# Side-chain swaps in a minibinder against a Campylobacter XkdF-like protein

The target was the XkdF-like putative serine protease domain-containing protein from Campylobacter.

Target sequence: MASKLENLEVSCISLVKSGANKKSIIYKSNSSANIQKEIKIAKSSDEGVIYAVVYSPDEIDTQGEFADANTIKKAAYGFMKSGFTKNVDKEHDFKSVDAFIAESWLIRKGDPLFPNEKEGSWAVGIKLESEELKAAVKSGEIAGISMAGLANK

Starting binder sequence: GKSSSLDVKVKDGKLIVILKDDDGNKTILEFDYDPEKDDDLLMGIQFIAMKVKRRLITVDEAKKEIIKLRNQ

In silico complex, binder last:
Amino acid sequence: MASKLENLEVSCISLVKSGANKKSIIYKSNSSANIQKEIKIAKSSDEGVIYAVVYSPDEIDTQGEFADANTIKKAAYGFMKSGFTKNVDKEHDFKSVDAFIAESWLIRKGDPLFPNEKEGSWAVGIKLESEELKAAVKSGEIAGISMAGLANK
Amino acid sequence: GKSSSLDVKVKDGKLIVILKDDDGNKTILEFDYDPEKDDDLLMGIQFIAMKVKRRLITVDEAKKEIIKLRNQ
Repeated sequence: MASKLENLEVSCISLVKSGANKKSIIYKSNSSANIQKEIKIAKSSDEGVIYAVVYSPDEIDTQGEFADANTIKKAAYGFMKSGFTKNVDKEHDFKSVDAFIAESWLIRKGDPLFPNEKEGSWAVGIKLESEELKAAVKSGEIAGISMAGLANK
Repeated sequence: GKSSSLDVKVKDGKLIVILKDDDGNKTILEFDYDPEKDDDLLMGIQFIAMKVKRRLITVDEAKKEIIKLRNQ
């Protein structure tokens, strides 16, 4: 039975190995949840920017949870408005790495990076500022992203 | 109905945390802040602020978490 997330607030974007969330930091206002979504890193530029989708509307994730497009839009806007762009860690350990959210947008039809993703999906561009992180992405050690935050179910 | 809150900001090389309990009592914590090494502290306090806003923890619990985080 799928559970709808309401009032989603994302505080951190985590770089993760297989796109699997190894840790949960989701505290319940009503229940705890691991939020994980396998996300393709679409492209790495010469400047070390990786692109990935944080969350897509109305898709049931591996925890049996989903959010509508308006909830995702508010989370994306809130993340940027709150100044959380430097809140990038690895494996949800709350230890910031040398990376930041350089780009944030809601996908529209025909998106050149994500042409098959639903409209209203939240995408980010993450600037990697260390050679260790760039090498980890290139080798496949870091293969996806995950989000951490709070929601109501 | 009052709501507890935790606000955090960086000003003049300081990280300033303002905690307000349900009775309106304020506590101000101030830390030296180095943007090149204290990002973990800021990120952790921002998450604690979200927990206070949602009433998952009290202001007193938040102060303890902040002190613990600072001492890591």

All structures and changes in binding described here were computed predictions, and none was checked by experiment.

## Trial 1: F47L+K51G+R54D

F47L+K51G+R54D altered the binder's first helix. Phe47 had rested against target Phe94, Gly149 and Leu150, and Lys51 against target Tyr27. Arg54 had formed a salt bridge with target Glu9 and hydrogen bonds to Asn152 and the backbones of Asn7 and Leu150. The result was a large predicted loss against the starting design. The variant could not be placed reliably on the target. Aspartate may have repelled Glu9, though no swap could be singled out.

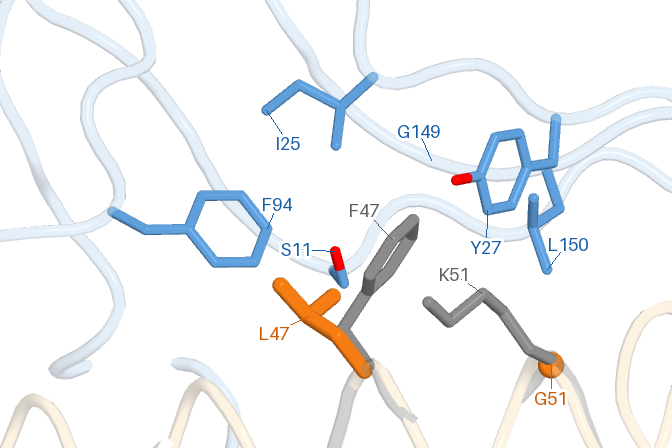
F47L and K51G near target Tyr27, Phe94 and Leu150, with the variant overlaid on the earlier pose (old side chains gray, new ones orange, target residues blue). Only one of the repeated predictions is pictured each time, with dashes for its possible hydrogen bonds; the description keeps to bonds found in a majority of the models.

## Trial 2: F47H

F47H replaced only the binder ring that lay against target Phe94, Gly149 and Leu150. A large predicted loss followed, with no dependable binding arrangement. In these surroundings, the smaller, more polar ring probably gave up too much hydrophobic contact.

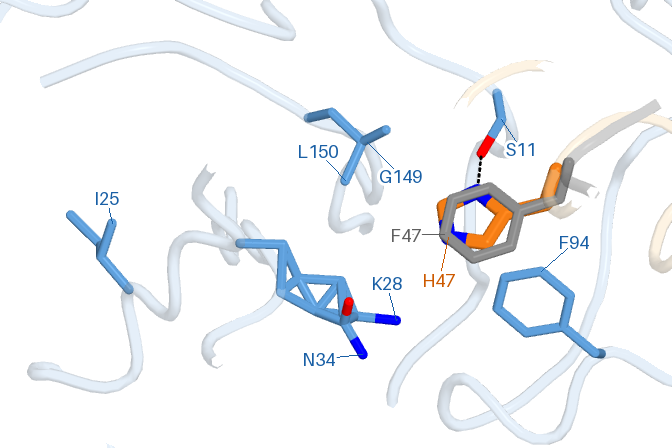
F47H beside target Ser11, Phe94, Gly149 and Leu150.

## Trial 3: F47Y+R54Y+L56H

F47Y+R54Y+L56H changed three binder residues that met target Leu150. Phe47 had also touched target Phe94, Arg54 had paired with Glu9, and the loop residue Leu56 had leaned on Tyr27. The set gave a large predicted loss, and the binder's placement became uncertain. Losing the salt bridge and adding polar groups around Leu150 may both have contributed.

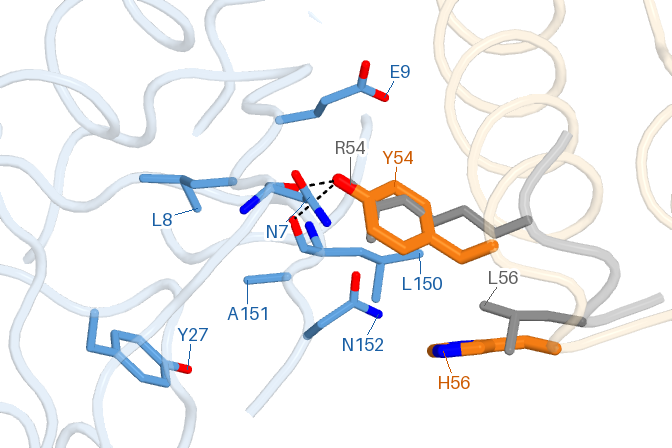
R54Y and L56H among target Glu9, Tyr27, Leu150 and Asn152.

## Trial 4: L56A

L56A shortened the binder's loop leucine, which had contacted target Tyr27 and Leu150. This was a predicted loss. Ala56 kept only Tyr27, while binder Lys51 picked up Leu150. Binder Arg54 settled against target Asn7 but lost its hydrogen bond to the Leu150 backbone, suggesting that the leucine had helped position the arginine.

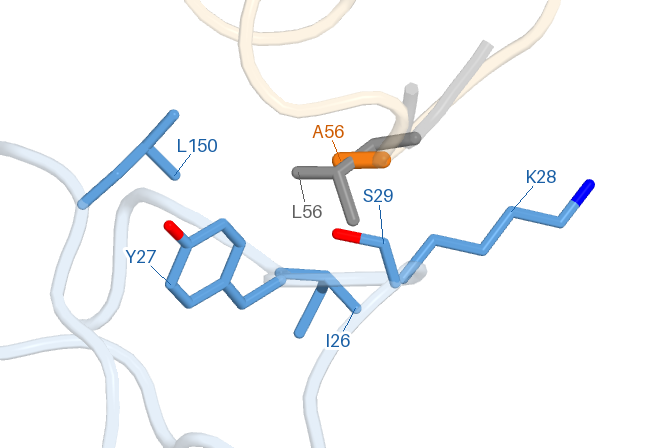
L56A with target Tyr27, Ser29 and Leu150.

## Trial 5: R54T

R54T removed the binder arginine that linked target Asn7, Glu9, Leu150 and Asn152. On its own, it caused a large predicted loss. No reliable complex emerged. Threonine was probably too short to reach Glu9, and its branched side chain is also poorly suited to a helix.

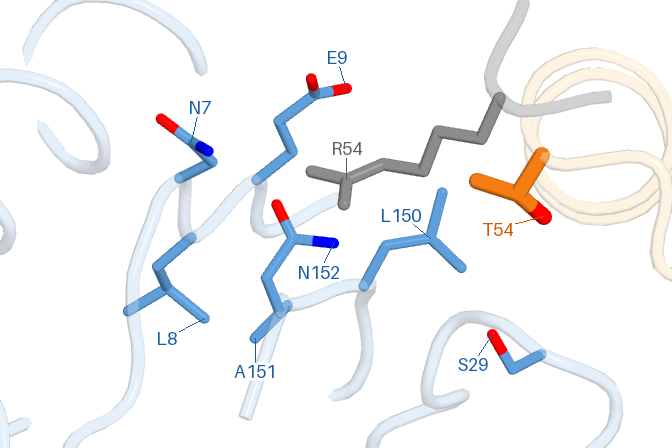
R54T near target Asn7, Glu9, Leu150 and Asn152.

## Trial 6: Q46G+F47L+K53Q+L56Q

Q46G+F47L+K53Q+L56Q spanned much of the binding face. Binder Gln46 had touched target Phe84 and hydrogen-bonded to Asn87, Lys53 had paired with target Glu9, and Phe47 and Leu56 had both met target Leu150. The predicted loss was large, and the model was too uncertain to assign contacts. Glycine may have loosened the helix while the other swaps removed charge and hydrophobic surface.

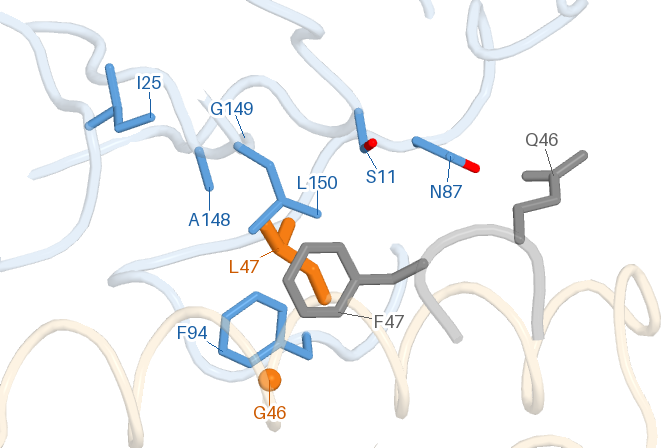
F47L and Q46G with target Asn87, Phe94 and Leu150.

## Trial 7: D39R+D40S+Q46N

Before D39R+D40S+Q46N, binder Asp39 had formed a salt bridge with target Lys86, Asp40 had touched Lys95 and hydrogen-bonded to Ser96, and Gln46 had met Phe84 and Asn87. The swaps brought a predicted loss, leaving the starting design as the current lead.

Arg39 bonded to the backbones of target Lys86, Val97 and Ala99, and Ser40 held only the Ser96 backbone. Asn46 missed Asn87, binder Met43 lost target Cys12, and binder Arg54 lost its bond to Leu150. The new backbone bonds apparently did not repay these costs.

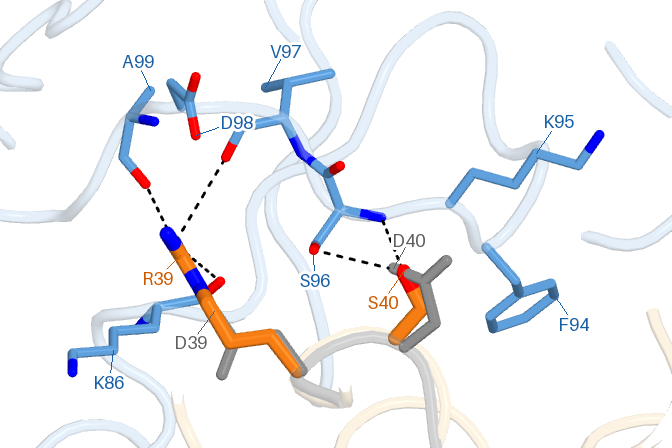
D39R and D40S beside target Lys86, Ser96, Val97 and Ala99.

## Trial 8: D39Q+D40S+R54H+L69A

D39Q+D40S+R54H+L69A replaced the binder aspartates facing target Lys86 and Ser96, the arginine paired with target Glu9, and a second-helix leucine with no lasting target contact. The combination gave a predicted gain and became the current lead.

Gln39 hydrogen-bonded to target Asn87 and the Lys86 backbone, and Ser40 to both the backbone and side chain of Ser96. His54 hydrogen-bonded to Glu9 and lay against Leu150, while binder Lys53 added packing against Glu9. Neutral side chains may have satisfied these polar partners at a lower cost of shedding water, but the credit could not be divided among the swaps.

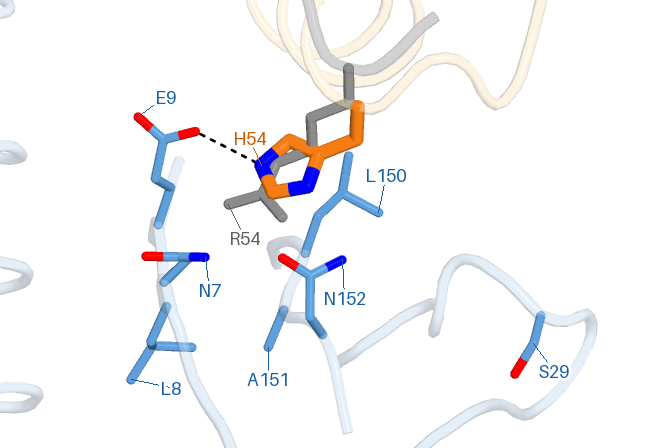
R54H among target Asn7, Glu9, Leu150 and Ala151.

## Trial 9: L56A

L56A was repeated on the current lead, where binder Leu56 touched only target Leu150. This time it produced a predicted gain and was carried forward. Ala56 just grazed target Ser29 and Leu150, and binder His54 gained contact with target Asn7. A smaller neighbor may have given the histidine room to settle, whereas the same swap had disturbed arginine in trial 4.

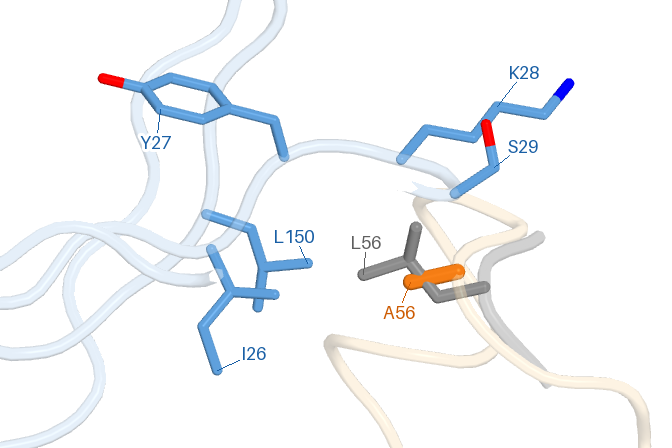
L56A near target Tyr27, Ser29 and Leu150.

## Trial 10: M43S

M43S cut back the binder methionine that nestled among target Cys12, Asn87, Phe94, Lys95 and Ser96. The outcome was a large predicted loss, with no trustworthy placement of the binder. Serine probably left empty a space that the long, flexible, nonpolar side chain had filled.

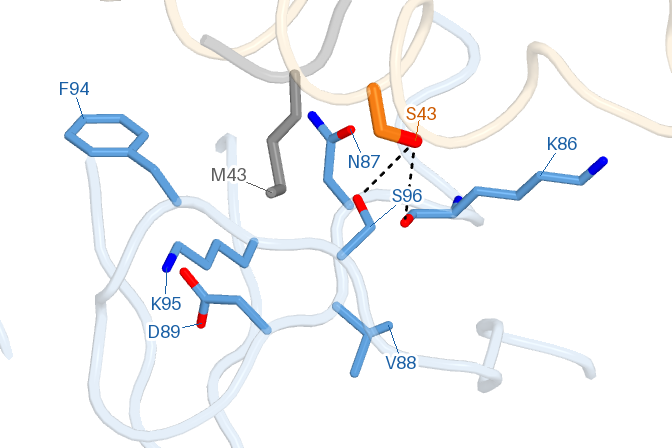
M43S with target Asn87, Phe94, Lys95 and Ser96.

## Trial 11: G44K+F47H+M50L

G44K+F47H+M50L changed the middle of the binding helix. Gly44 had hardly reached target Phe94, Phe47 had covered Phe94, Gly149 and Leu150, and Met50 had touched target Glu9, Ser11, Phe84, Gly149 and Leu150. A predicted gain made this variant the current lead.

Lys44 lay against Phe94. His47 kept Phe94 and Gly149 and added a hydrogen bond to Ser11, while Leu50 retained Glu9, Ser11 and Leu150. Since F47H alone had caused a large predicted loss in the starting design, its value seemed to depend on context. Lysine's carbon chain may have replaced some hydrophobic contact, though Leu50 or the earlier swaps could also have mattered.

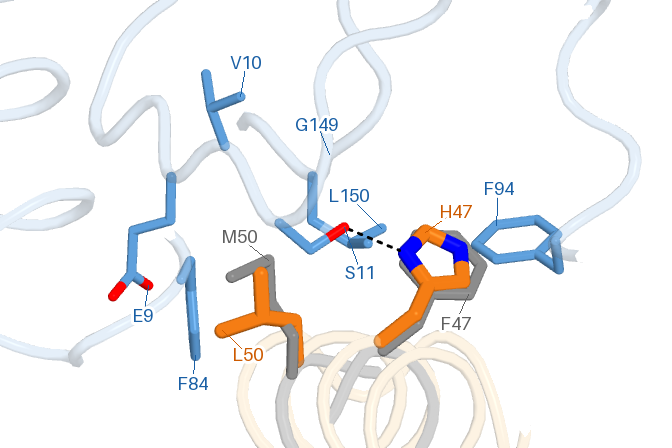
M50L and F47H among target Glu9, Ser11, Phe94 and Leu150.

## Trial 12: K44R+Q46M+K51L

K44R+Q46M+K51L replaced the binder lysines resting on target Phe94 and Leu150, along with the glutamine that met target Phe84 and Asn87. Together they led to a large predicted loss. Leu51 kept Leu150, but Arg44 only brushed Phe94, and Met46 touched Phe84 without bonding to Asn87. Binder Met43 gained target Asp89, while His54 lost target Asn7. The missing hydrogen bond and thinner cover over Phe94 were plausible causes.

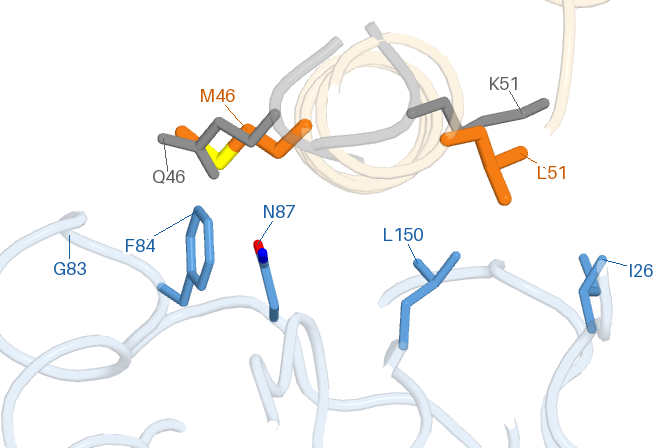
Q46M and K51L beside target Phe84, Asn87 and Leu150.

## Trial 13: Q39H

Q39H exchanged the binder glutamine that touched target Lys86 and Ser96 and hydrogen-bonded to Asn87 and the Lys86 backbone. Predicted binding was essentially unchanged, and the swap was not kept. His39 preserved both bonds but no longer touched Ser96, suggesting that the bonds mattered more than the side chain's exact shape.

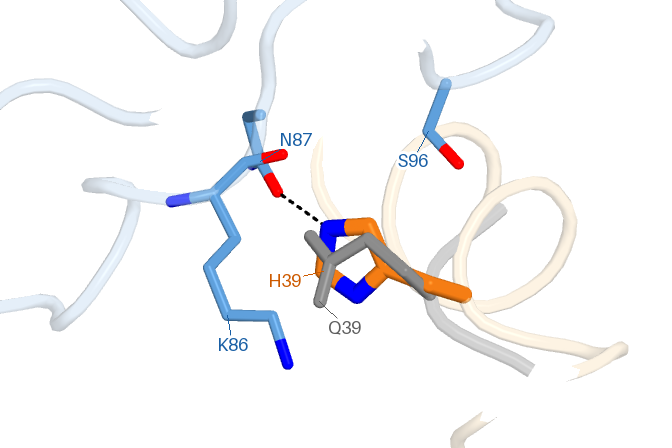
Q39H with target Lys86, Asn87 and Ser96.

## Trial 14: S40T+K44E+A56P

S40T+K44E+A56P altered binder Ser40, bonded to target Ser96; Lys44, lying on target Phe94; and Ala56, scarcely touching target Leu150. The trial ended in a predicted loss. Thr40 kept the Ser96 bonds and added target Lys95, and Pro56 pressed against target Ser29 and Leu150. Glu44 made only faint contact with Phe94, which may have outweighed those additions, although proline could also have strained the loop.

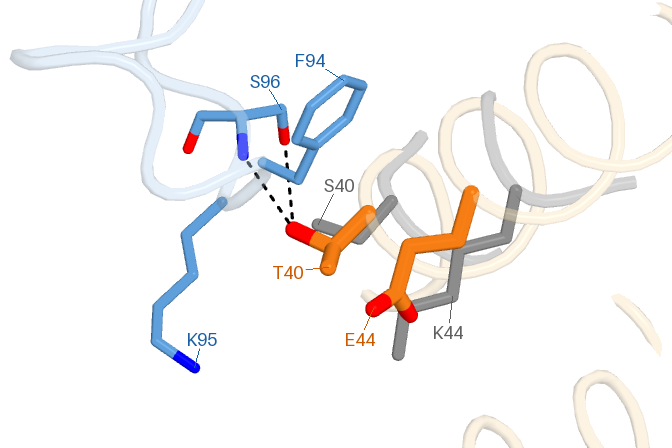
S40T and K44E near target Phe94, Lys95 and Ser96.

## Trial 15: Q39T+K44R+H47Q

Q39T+K44R+H47Q replaced binder Gln39, bonded to target Lys86 and Asn87, and both Lys44 and His47, which shared target Phe94. His47 had also bonded to target Ser11. A large predicted loss resulted, leaving no credible complex to inspect. Threonine may have been too short for glutamine's bonds, and position 47 may have needed a flat ring against Phe94 and Gly149.

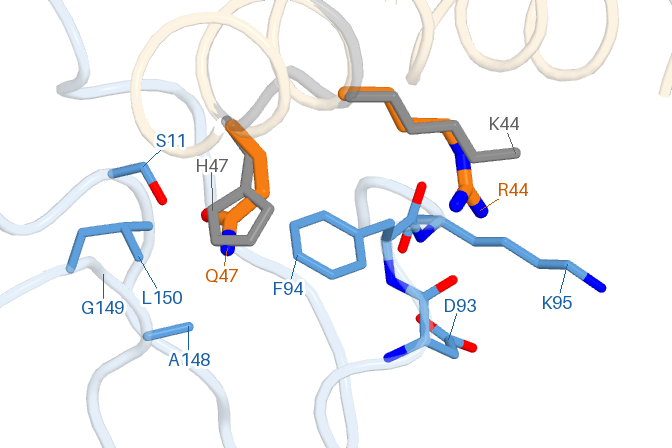
H47Q and K44R near target Ser11, Phe94 and Gly149, with the variant overlaid on the earlier pose.

## Trial 16: S40A

S40A removed the binder hydroxyl that bonded to the backbone and side chain of target Ser96. It registered as a predicted loss. Ala40 only skimmed target Phe94, Lys95 and Ser96. Binder Lys51 gained contact with target Tyr27, but that apparently could not make up for the hydrogen bonds.

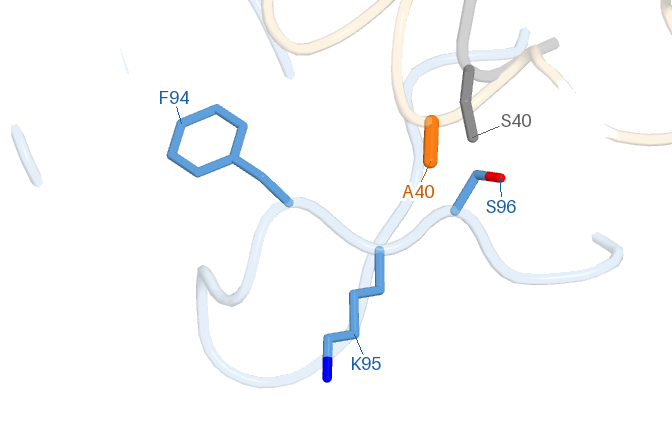
S40A beside target Phe94, Lys95 and Ser96.

## Trial 17: H54L

H54L replaced the binder histidine that touched target Asn7, Leu150 and Ala151 and hydrogen-bonded to Glu9. This single swap gave a large predicted loss. Leu54 kept Leu150 and Ala151 but lost Asn7 and Glu9. Taken with R54T, this suggested that the position needed both bulk and a polar group placed to meet Glu9.

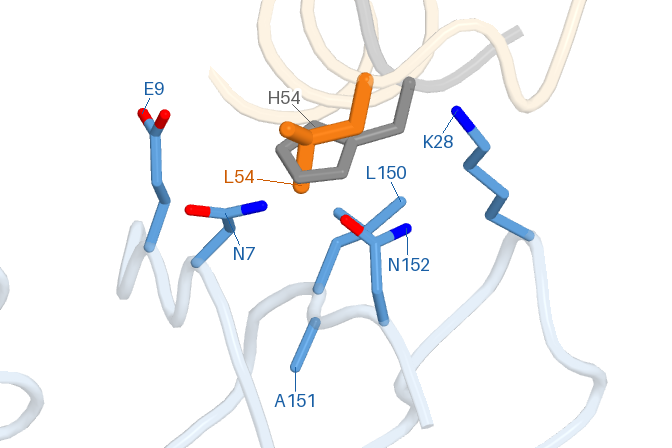
H54L among target Asn7, Glu9, Leu150 and Ala151.

## Trial 18: Q46N+K51M+E65M+K68E

Q46N+K51M+E65M+K68E changed binder Gln46, which met target Phe84 and Asn87, Lys51, which touched target Leu150, and two second-helix residues without stable target contacts. Predicted binding stayed about level, so the current lead stood. Met51 kept Leu150, and Met65 and Glu68 remained off the interface. Asn46 held Phe84 and, unlike in trial 7, the Asn87 bond, which may explain why the shorter amide was tolerated here.

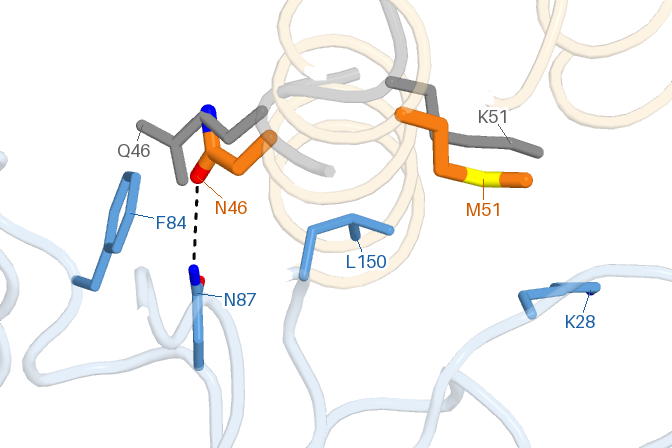
Q46N and K51M with target Phe84, Asn87 and Leu150.

## Trial 19: S5K+F31Y+D60E+K68E

S5K+F31Y+D60E+K68E affected residues in the binder's first and third strands and second helix, none in sustained contact with the target. There was no appreciable predicted change, and the swaps were dropped. The new side chains also stayed off the interface, the likely reason for their small effect.

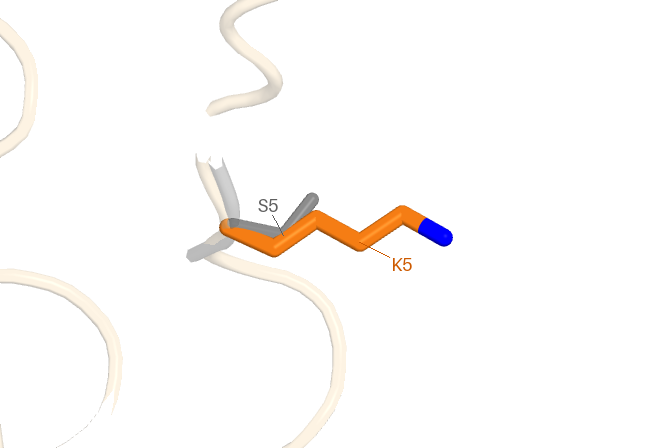
S5K with the old binder overlaid on the new pose and no target residue near enough to draw.

## The final design

The best design was the one reached in trial 11. It carried D39Q+D40S+G44K+F47H+M50L+R54H+L56A+L69A and showed a large predicted gain over the start, with a confidently modelled interface.

Final binder sequence: GKSSSLDVKVKDGKLIVILKDDDGNKTILEFDYDPEKDQSLLMKIQHIALKVKHRAITVDEAKKEIIKARNQ

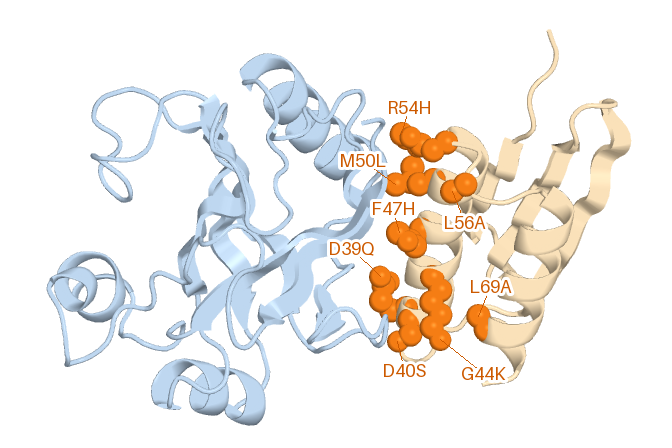
The whole final complex, with the target pale blue, the binder pale orange and side chains that differ from the start as orange spheres.

## What this target wants from a binder

The predictions favored one helix with close packing in its middle and hydrogen bonds toward both ends. In the middle, binder Met43 supplied a long nonpolar chain between target Cys12, Asn87 and Phe94. Position 47 suited a ring against Phe94 and Gly149: phenylalanine at first, or histidine bonded to target Ser11 in the design that also carried Lys44 and Leu50.

At one end, the models favored binder glutamine or histidine at 39 for target Lys86 and Asn87, a small hydrogen-bonding side chain at 40 for Ser96, and an amide at 46 that reached Asn87. At the other, they favored binder histidine or arginine at 54 engaging target Glu9, alongside binder Lys53. Alanine at 56 was preferred in the design with His54, but leucine in the one with Arg54.

The predictions argued against serine at 43, alanine at 40, and threonine or leucine at 54. Arginine or glutamate at 44 and glycine or methionine at 46 also appeared unfavorable, though they were tried only in combinations. Because the same swap could fare differently as the design changed, each was best judged together with its neighbors.